Recognition of a Nocardioides DUF1949 protein by an antibody Fv

The target was a DUF1949 domain-containing protein from Nocardioides, possibly a single domain of the full protein. Every structure and binding outcome described here was predicted by computer, and none was measured.

Target sequence: MRAALEAAGTRERRLLREVGLEVEHAEAGRVEGELRSRGVELLDVQWGASVHLVLGVAPSDDAATRALLAEVTAGAAEPVALGERWVDVGGVAGA

Starting antibody: VH: QVQLVQSGAEVKKPGSSVKVSCKASGYTFNRFSINWVRQAPGQGLEWIGQILPLFGVTNYNAKFQGRVTITVDKSTTTAYMELSSLRSEDTAVYFCAGYYVSRGRRSLLYWGQGTTVTVSS VL: DIQMTQSPSSLSASVGDRVTITCKASQDVIDYLAWYQQKPGKAPKFLIYYADILEWGVPDRFSGSGSGTDFTLTISSLQPEDFATYFCQQFGSVPFTFGQGTKLEIK

A model of the two together, with the target as the first chain:
Amino acid sequence: MRAALEAAGTRERRLLREVGLEVEHAEAGRVEGELRSRGVELLDVQWGASVHLVLGVAPSDDAATRALLAEVTAGAAEPVALGERWVDVGGVAGA
Amino acid sequence: QVQLVQSGAEVKKPGSSVKVSCKASGYTFNRFSINWVRQAPGQGLEWIGQILPLFGVTNYNAKFQGRVTITVDKSTTTAYMELSSLRSEDTAVYFCAGYYVSRGRRSLLYWGQGTTVTVSS
Amino acid sequence: DIQMTQSPSSLSASVGDRVTITCKASQDVIDYLAWYQQKPGKAPKFLIYYADILEWGVPDRFSGSGSGTDFTLTISSLQPEDFATYFCQQFGSVPFTFGQGTKLEIK
Repeated sequence: MRAALEAAGTRERRLLREVGLEVEHAEAGRVEGELRSRGVELLDVQWGASVHLVLGVAPSDDAATRALLAEVTAGAAEPVALGERWVDVGGVAGA
Repeated sequence: QVQLVQSGAEVKKPGSSVKVSCKASGYTFNRFSINWVRQAPGQGLEWIGQILPLFGVTNYNAKFQGRVTITVDKSTTTAYMELSSLRSEDTAVYFCAGYYVSRGRRSLLYWGQGTTVTVSS
Repeated sequence: DIQMTQSPSSLSASVGDRVTITCKASQDVIDYLAWYQQKPGKAPKFLIYYADILEWGVPDRFSGSGSGTDFTLTISSLQPEDFATYFCQQFGSVPFTFGQGTKLEIK
């Protein structure tokens, strides 16, 4: 079905809110892994003085995602709204 | 395909400033951390600093703190590195590098072509 | 600052040889370690990130290993195009320091 739609020259996209999460280098691997295992879309990882994660959150999942971030970070999370990104259906943000 | 294109070579006098540009094309500009690295003639690589445009965060090598400013113009997808109070030891090729890295995904890593800055009297 | 020390500083090898270059960090950088190839007059080329993940388009004769403070880049069967200078860089702490480089020359 998807291949046939793409061959017909159409692509379906969905809106994701970009949420930033700053974690220490030592915790980033664990936090990344837990978020991925629970189905959170991880759009980008940027290396700085700490590790900056960019999550893709469907508007309908906002409250559930905030609760999950508090759980995974033991209440230390300070998520930041960064903007919005369109992604292809069934995928993470691409080219 | 992402490309990073830097401004041309510059010859500067000691005590002056230089502002090198790095224009990105292809992907959404703020997906990258933009890093600046220099290489003096016959020497290794030295990290100057970075900007994370999506987060509005800059980090500088303390060696350059107070002399370097890294900025972005999102409307032109261009990053800038300005180095002031130039000395002869600042003579180098200056590179911008865009880093988009993820453990579970294909990375996209790009270097500009370099900008030669020569500081001489 | 975390110092990155590469060994050897230069190396002569023949096509077909297995080559090993090491990089030692003065402090734990976990797996925040990248490897680069640089040819004269060119920008560096990214080879490996997270210590052991190969960048897209890099031949599988290149591999990386290690964690913490000790890291290794291996070229399993050296090709003519692999003669270059190789650098490691840590991303575990600002400033993101480079090793001093290893020059790989044809024997």

The site combined a helical face bearing H25, A26, E32 and R36 with strands bearing L42 to W47, H52, V54, L82 and R85. Target residues carry no prefix below, while H: and L: mark the antibody's heavy and light chains, each numbered sequentially. Each candidate was made from, and compared with, the best design so far, called the parent.

1. H:V101Y, in CDR-H3, was predicted to be harmful. Valine had rested against W47, whereas tyrosine lay along D44 and V45 and hydrogen-bonded to R36. Elsewhere, H:R105 lost its packing with V92, L:I30 with H25, and L:Y32 with V51. In these surroundings the new contacts apparently did not repay the losses, and the starting design remained the parent.

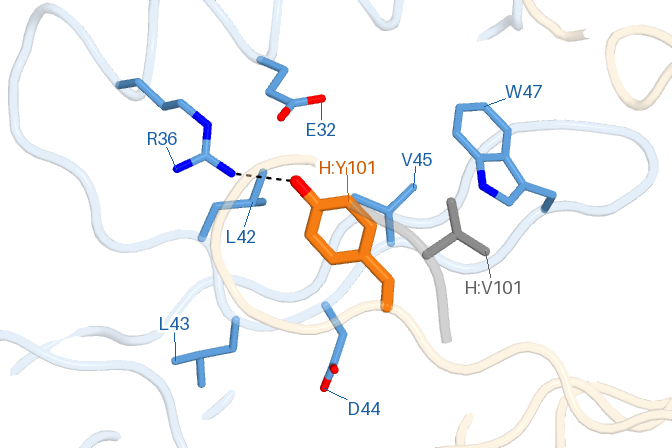
H:V101Y near R36, D44, V45 and W47, with the old side chain gray, the new one orange and target residues blue. In every panel, a dashed line is a polar contact in that particular model; the text goes by what most predictions agree on, which may be fewer bonds.

2. With H:S102L, also in CDR-H3, computed binding stayed about level. Serine's hydrogen bond to R36 gave way to leucine packing on L42, L43 and D44. The backbone of H:R103 picked up a bond to R36 and L:V94 reached G48, but L:I30 left H25 and A26, and H:F55 left G20. Gains and losses seemed to cancel, and the mutation was not kept.

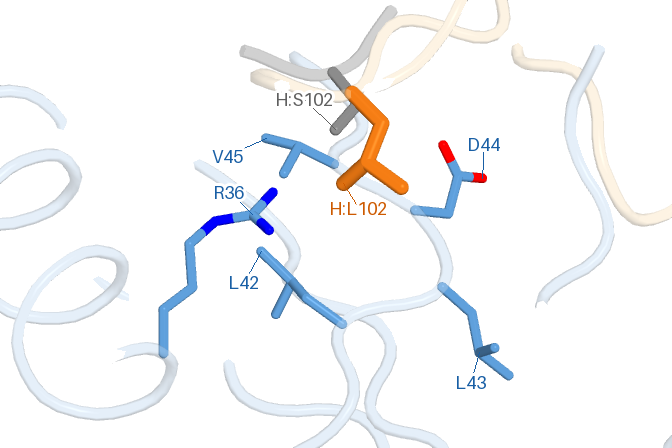
H:S102L with R36, L42, L43 and D44.

3. Computed binding went down sharply with H:L52V in CDR-H2. Leucine had lain against Q46 and H52, and the candidate could not be placed on the target with confidence. Valine is shorter and branches next to the backbone, so it may have lacked the reach or shape for this spot.

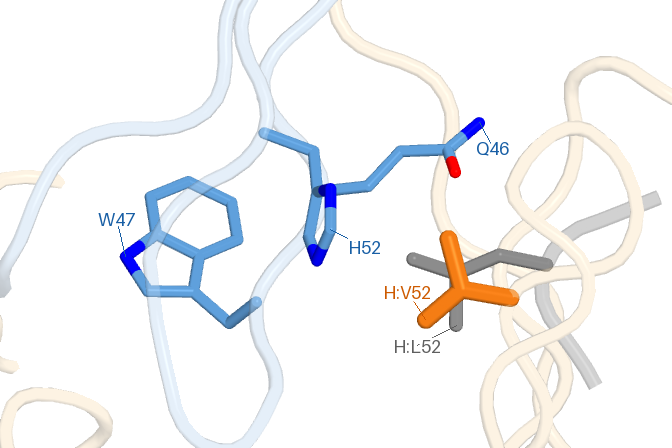
H:L52V beside Q46, W47 and H52.

4. H:R31L in CDR-H1, together with H:Q50E and H:F55S in CDR-H2, was predicted to be very harmful. No reliable complex emerged. In the parent, H:R31 formed a salt bridge with D44, bonded through its backbone to Q46 and lay against the like-charged R85. H:Q50 hydrogen-bonded to the backbone of W47, and H:F55 covered G20, Q46, H52, V54 and L82. Serine could hardly cover so broad a patch, but the three effects could not be separated.

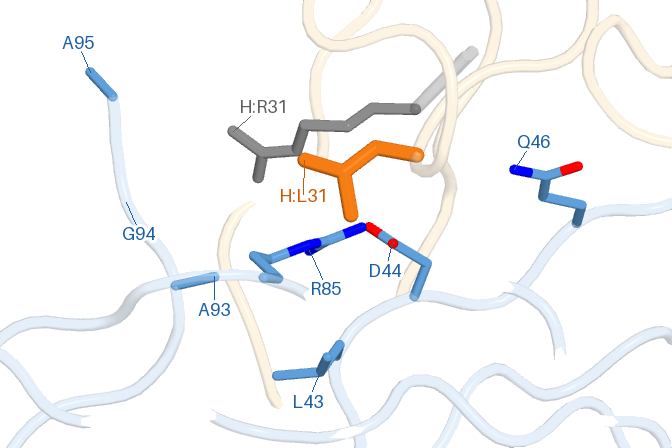
H:R31L near D44, Q46 and R85, with the candidate laid onto the parent's pose.

5. Combining H:R31L with H:R103K in CDR-H3 and L:I30L in CDR-L1 sent computed binding far down. The model gave no trustworthy arrangement. Besides removing the charge that paired with D44, the mutations altered the arginine that formed a salt bridge with E32 and the isoleucine that touched H25 and A26. H:R31L was shared with the previous candidate, which made it a suspect without establishing it as the cause.

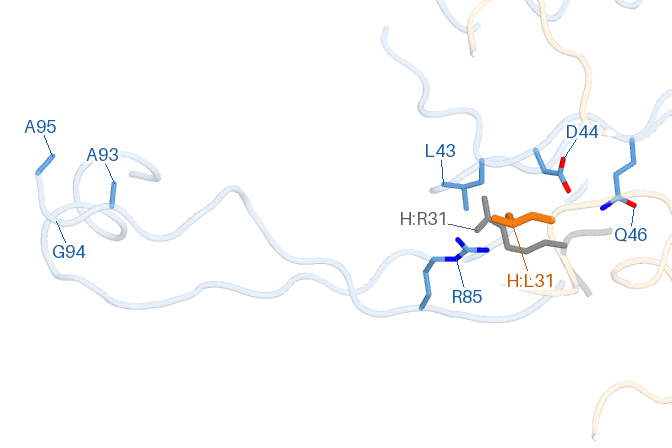
H:R31L with L43, D44, Q46 and R85.

6. L:G92F, in CDR-L3, was predicted to be helpful. Glycine had only grazed H25, while phenylalanine packed against it and made a backbone hydrogen bond to it. H:R105 lost contact with V92, and L:I30 with H25. A substantial nonpolar side chain probably covered a histidine surface that glycine had left open. This candidate became the parent.

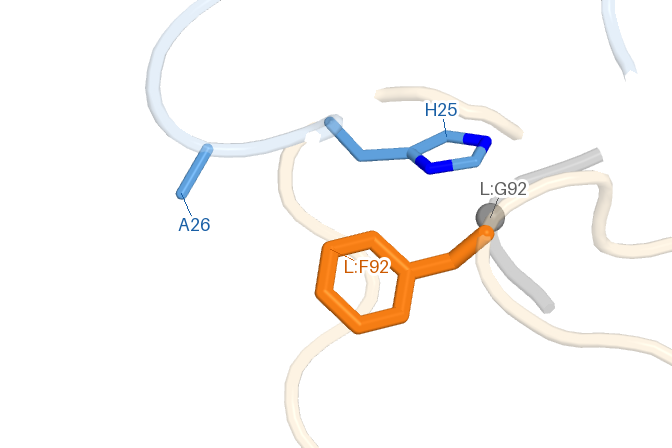
L:G92F next to H25 and A26.

7. Computed binding went down steeply when H:L52I was joined by H:S107L in CDR-H3 and L:F91Y in CDR-L3. The binding geometry was left uncertain. In the parent, H:L52 touched H52, H:S107 had no consistent contact, and L:F91 packed on W47 while its backbone bonded to H25. Isoleucine branches as valine does, so the result agreed with a shape requirement at H:52, although it did not isolate one.

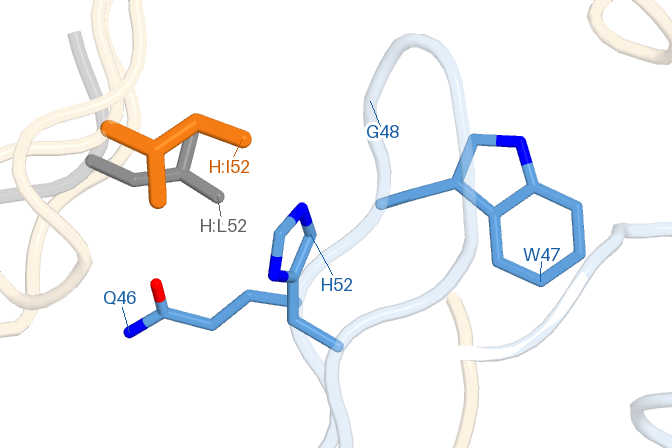
H:L52I among Q46, W47, G48 and H52.

8. The combination of H:R31Y, L:I30L and L:F92I was predicted to be harmless, though no improvement. Tyrosine gave up arginine's bonds to D44 and Q46, but packed on R85 and hydrogen-bonded to it in place of a like-charge pairing. L:L30 added H25 to the existing A26 contact, and L:I92 still lay against H25 but lacked the backbone bond. An aromatic ring thus seemed dispensable at L:92. The parent was retained.

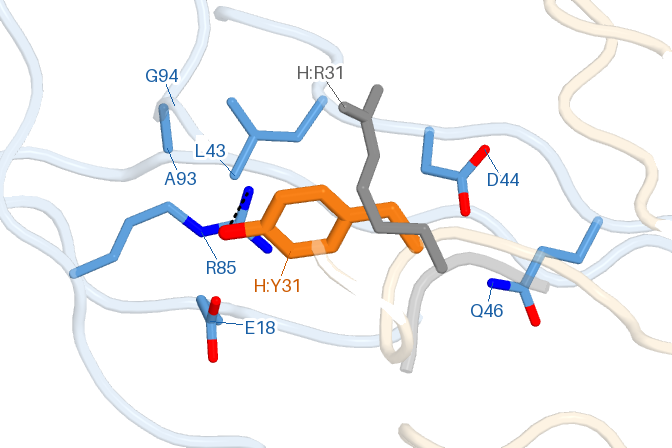
H:R31Y with D44, Q46 and R85.

9. On its own, H:F55L was predicted to be severely harmful. Phenylalanine had spanned G20, Q46, H52, V54 and L82, and with leucine no dependable binding mode was found. Since leucine is also nonpolar, this patch across the strands probably needed the breadth and flatness of a ring.

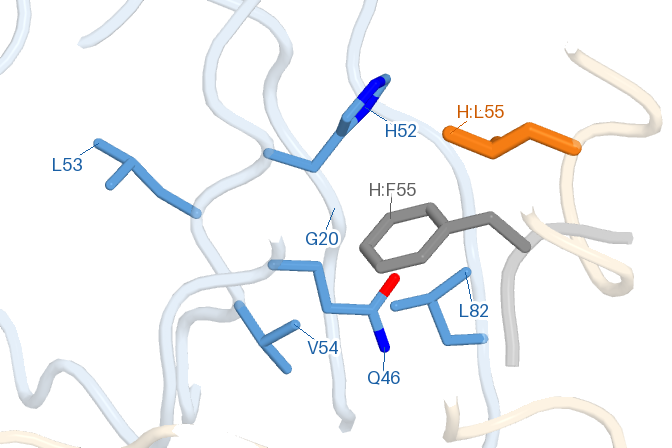
H:F55L facing G20, Q46, H52, V54 and L82.

10. H:R31S left computed binding essentially unchanged. The D44 salt bridge and the backbone bond to Q46 disappeared, but so did the positive charge beside R85, to which serine hydrogen-bonded. The salt bridge was therefore not essential in this parent, perhaps because repulsion from R85 had offset it. Arginine was kept.

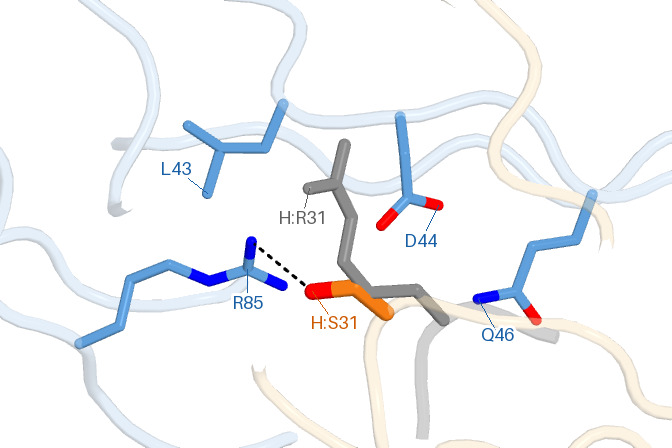
H:R31S near D44, Q46 and R85.

11. Computed binding went up with three CDR-H3 mutations, H:Y99H, H:V101Y and H:L108R. Histidine packed on W47, where H:Y99 had made no lasting contact, and H:Y101 left valine's place at W47 to lie along L43, D44 and V45. Neither residue at H:108 steadily touched the target. H:Y100 lost its packing with D44, and L:Y32 with W47. Because H:V101Y alone had been predicted to harm the starting design, its effect may have depended on context, with histidine perhaps taking over at W47. No single mutation could be credited, and all three passed into the new parent.

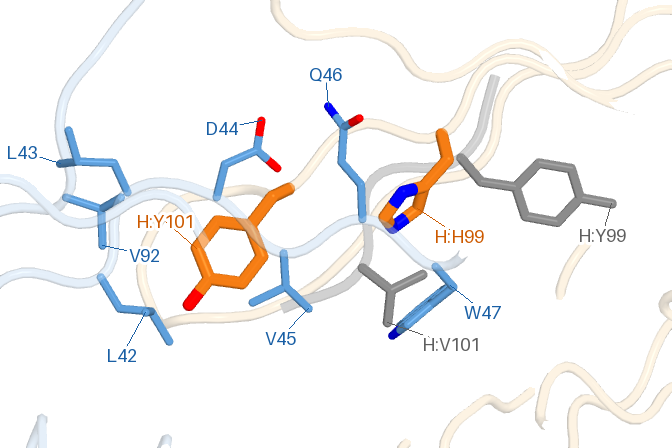
H:V101Y and H:Y99H with L43, D44, V45 and W47, the old binder laid onto the new pose.

12. L:Y32L, in CDR-L1, drove computed binding down by a wide margin. Tyrosine had hydrogen-bonded to the backbone of H25 and packed on both H25 and V51, whereas leucine kept only the H25 packing. The long ring and its hydroxyl probably served to bridge helix and strand, which leucine could not do.

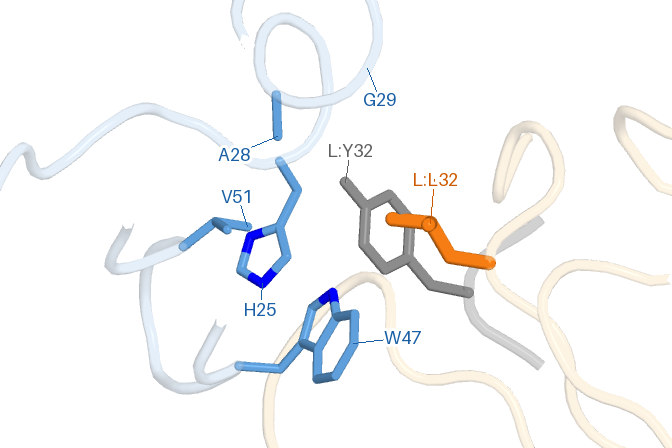
L:Y32L with H25, W47 and V51.

13. Taken alone, L:F91Y was predicted to be harmless. Tyrosine preserved both the packing on W47 and the backbone bond to H25, and H:S33 gained a contact with Q46. The added hydroxyl seemed to be accommodated without benefit, so phenylalanine stayed. This also pointed to the heavy-chain mutations as the likelier problem in candidate 7.

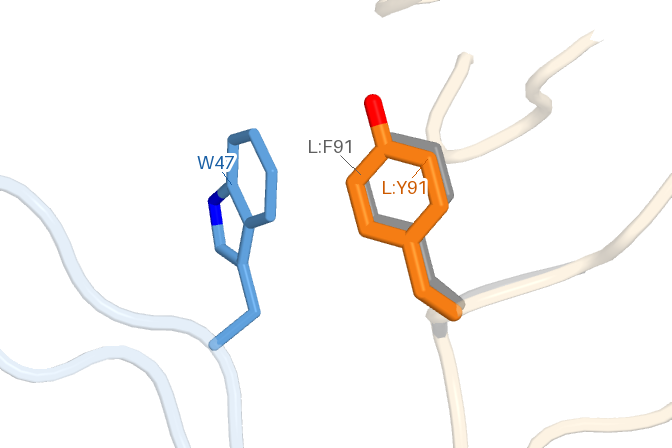
L:F91Y against W47.

14. Computed binding went down with H:R31F, the reversion H:H99Y, and L:F91Y. H:F31 packed on R85 and removed the like-charge pairing, H:Y99 touched W47 as histidine had, and L:Y91 held its contacts. L:Y32 even regained W47, so the contacts did not explain the decline. As L:F91Y alone had been neutral, one or both heavy-chain mutations were probably responsible, and the parent stood.

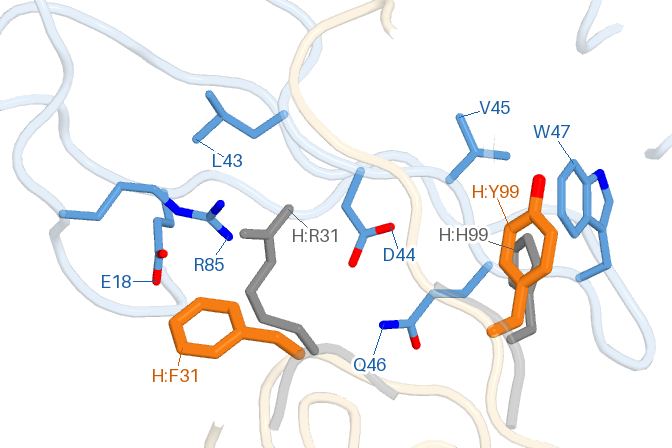
H:R31F and H:H99Y with D44, Q46, W47 and R85.

15. H:S107V, the framework mutation L:Y49M, and L:F92I together made little difference to computed binding. Valine and methionine both packed on W47, which their predecessors had only brushed, and isoleucine kept the packing and backbone bond at H25. L:Y32 also reached W47, and H:S33 reached Q46. The tryptophan may already have been covered well enough that further neighbors added little. None of the mutations was carried forward.

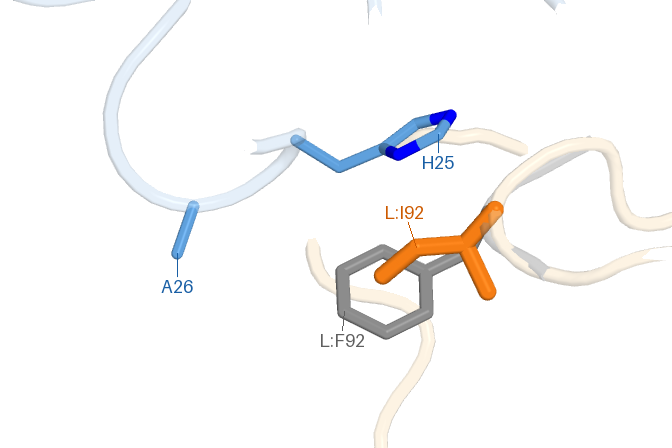
L:F92I beside H25 and A26.

16. The set of H:L54F and H:N59V in CDR-H2 with H:Y101F was predicted to be highly harmful. It yielded no convincing complex. In the parent, H:L54 lay on L82, H:N59 skimmed G48 and A49, and H:Y101 ran along L43 to V45. Extra bulk near L82 or the loss of either polar group could have mattered, but the cause remained unresolved.

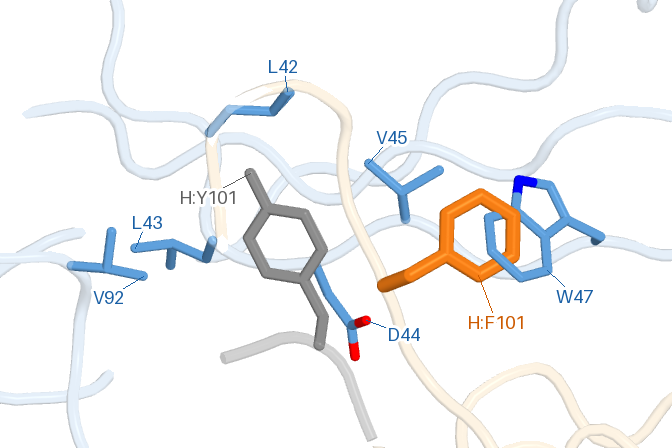
H:Y101F with L43, D44 and V45, the candidate laid onto the parent's pose.

The best design overall was candidate 11, carrying L:G92F, H:Y99H, H:V101Y and H:L108R. Its computed binding was far above that of the starting antibody, and its interface was modelled with moderate confidence.

Final antibody: VH: QVQLVQSGAEVKKPGSSVKVSCKASGYTFNRFSINWVRQAPGQGLEWIGQILPLFGVTNYNAKFQGRVTITVDKSTTTAYMELSSLRSEDTAVYFCAGHYYSRGRRSRLYWGQGTTVTVSS VL: DIQMTQSPSSLSASVGDRVTITCKASQDVIDYLAWYQQKPGKAPKFLIYYADILEWGVPDRFSGSGSGTDFTLTISSLQPEDFATYFCQQFFSVPFTFGQGTKLEIK

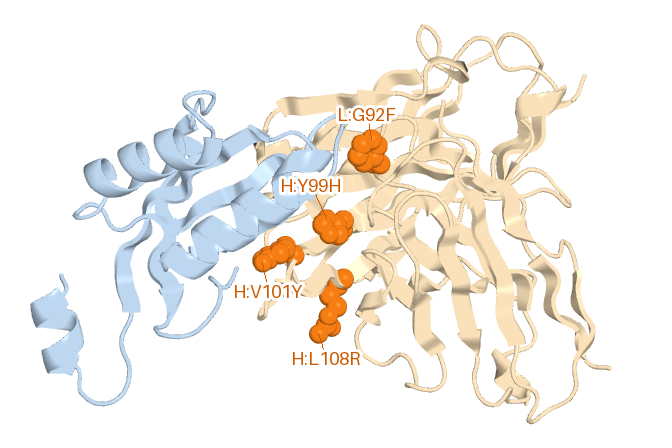
The final complex, with the target pale blue, the antibody pale orange and the side chains that differ from the start as orange spheres.

The predictions favored a binder that held both the H25 helix and the neighboring strands. At H25 they favored tyrosine at L:32, which also reached V51, and a sizable nonpolar side chain at L:92, either phenylalanine or, in combinations, isoleucine. Across Q46, H52, V54 and L82 they favored leucine at H:52 and phenylalanine at H:55.

Between these patches, W47 was surrounded by the rings of H:H99, L:Y50, L:F91 and L:F96, with hydrogen bonds from L:Y50 and H:Q50. Of these positions only L:91 was varied alone, and it accepted tyrosine as well as phenylalanine. Tyrosine at H:101 was favored along L43 to V45 only as part of the combination with H:H99 and H:R108.

H:31 tolerated residues able to hydrogen-bond to R85, while leucine and phenylalanine there appeared only in combinations predicted to be harmful. The clearest changes to avoid were shortening H:L52 to valine and replacing the ring of H:F55 or L:Y32 with leucine. Extra packing around W47 brought no predicted gain in the combination that added it at H:107 and L:49.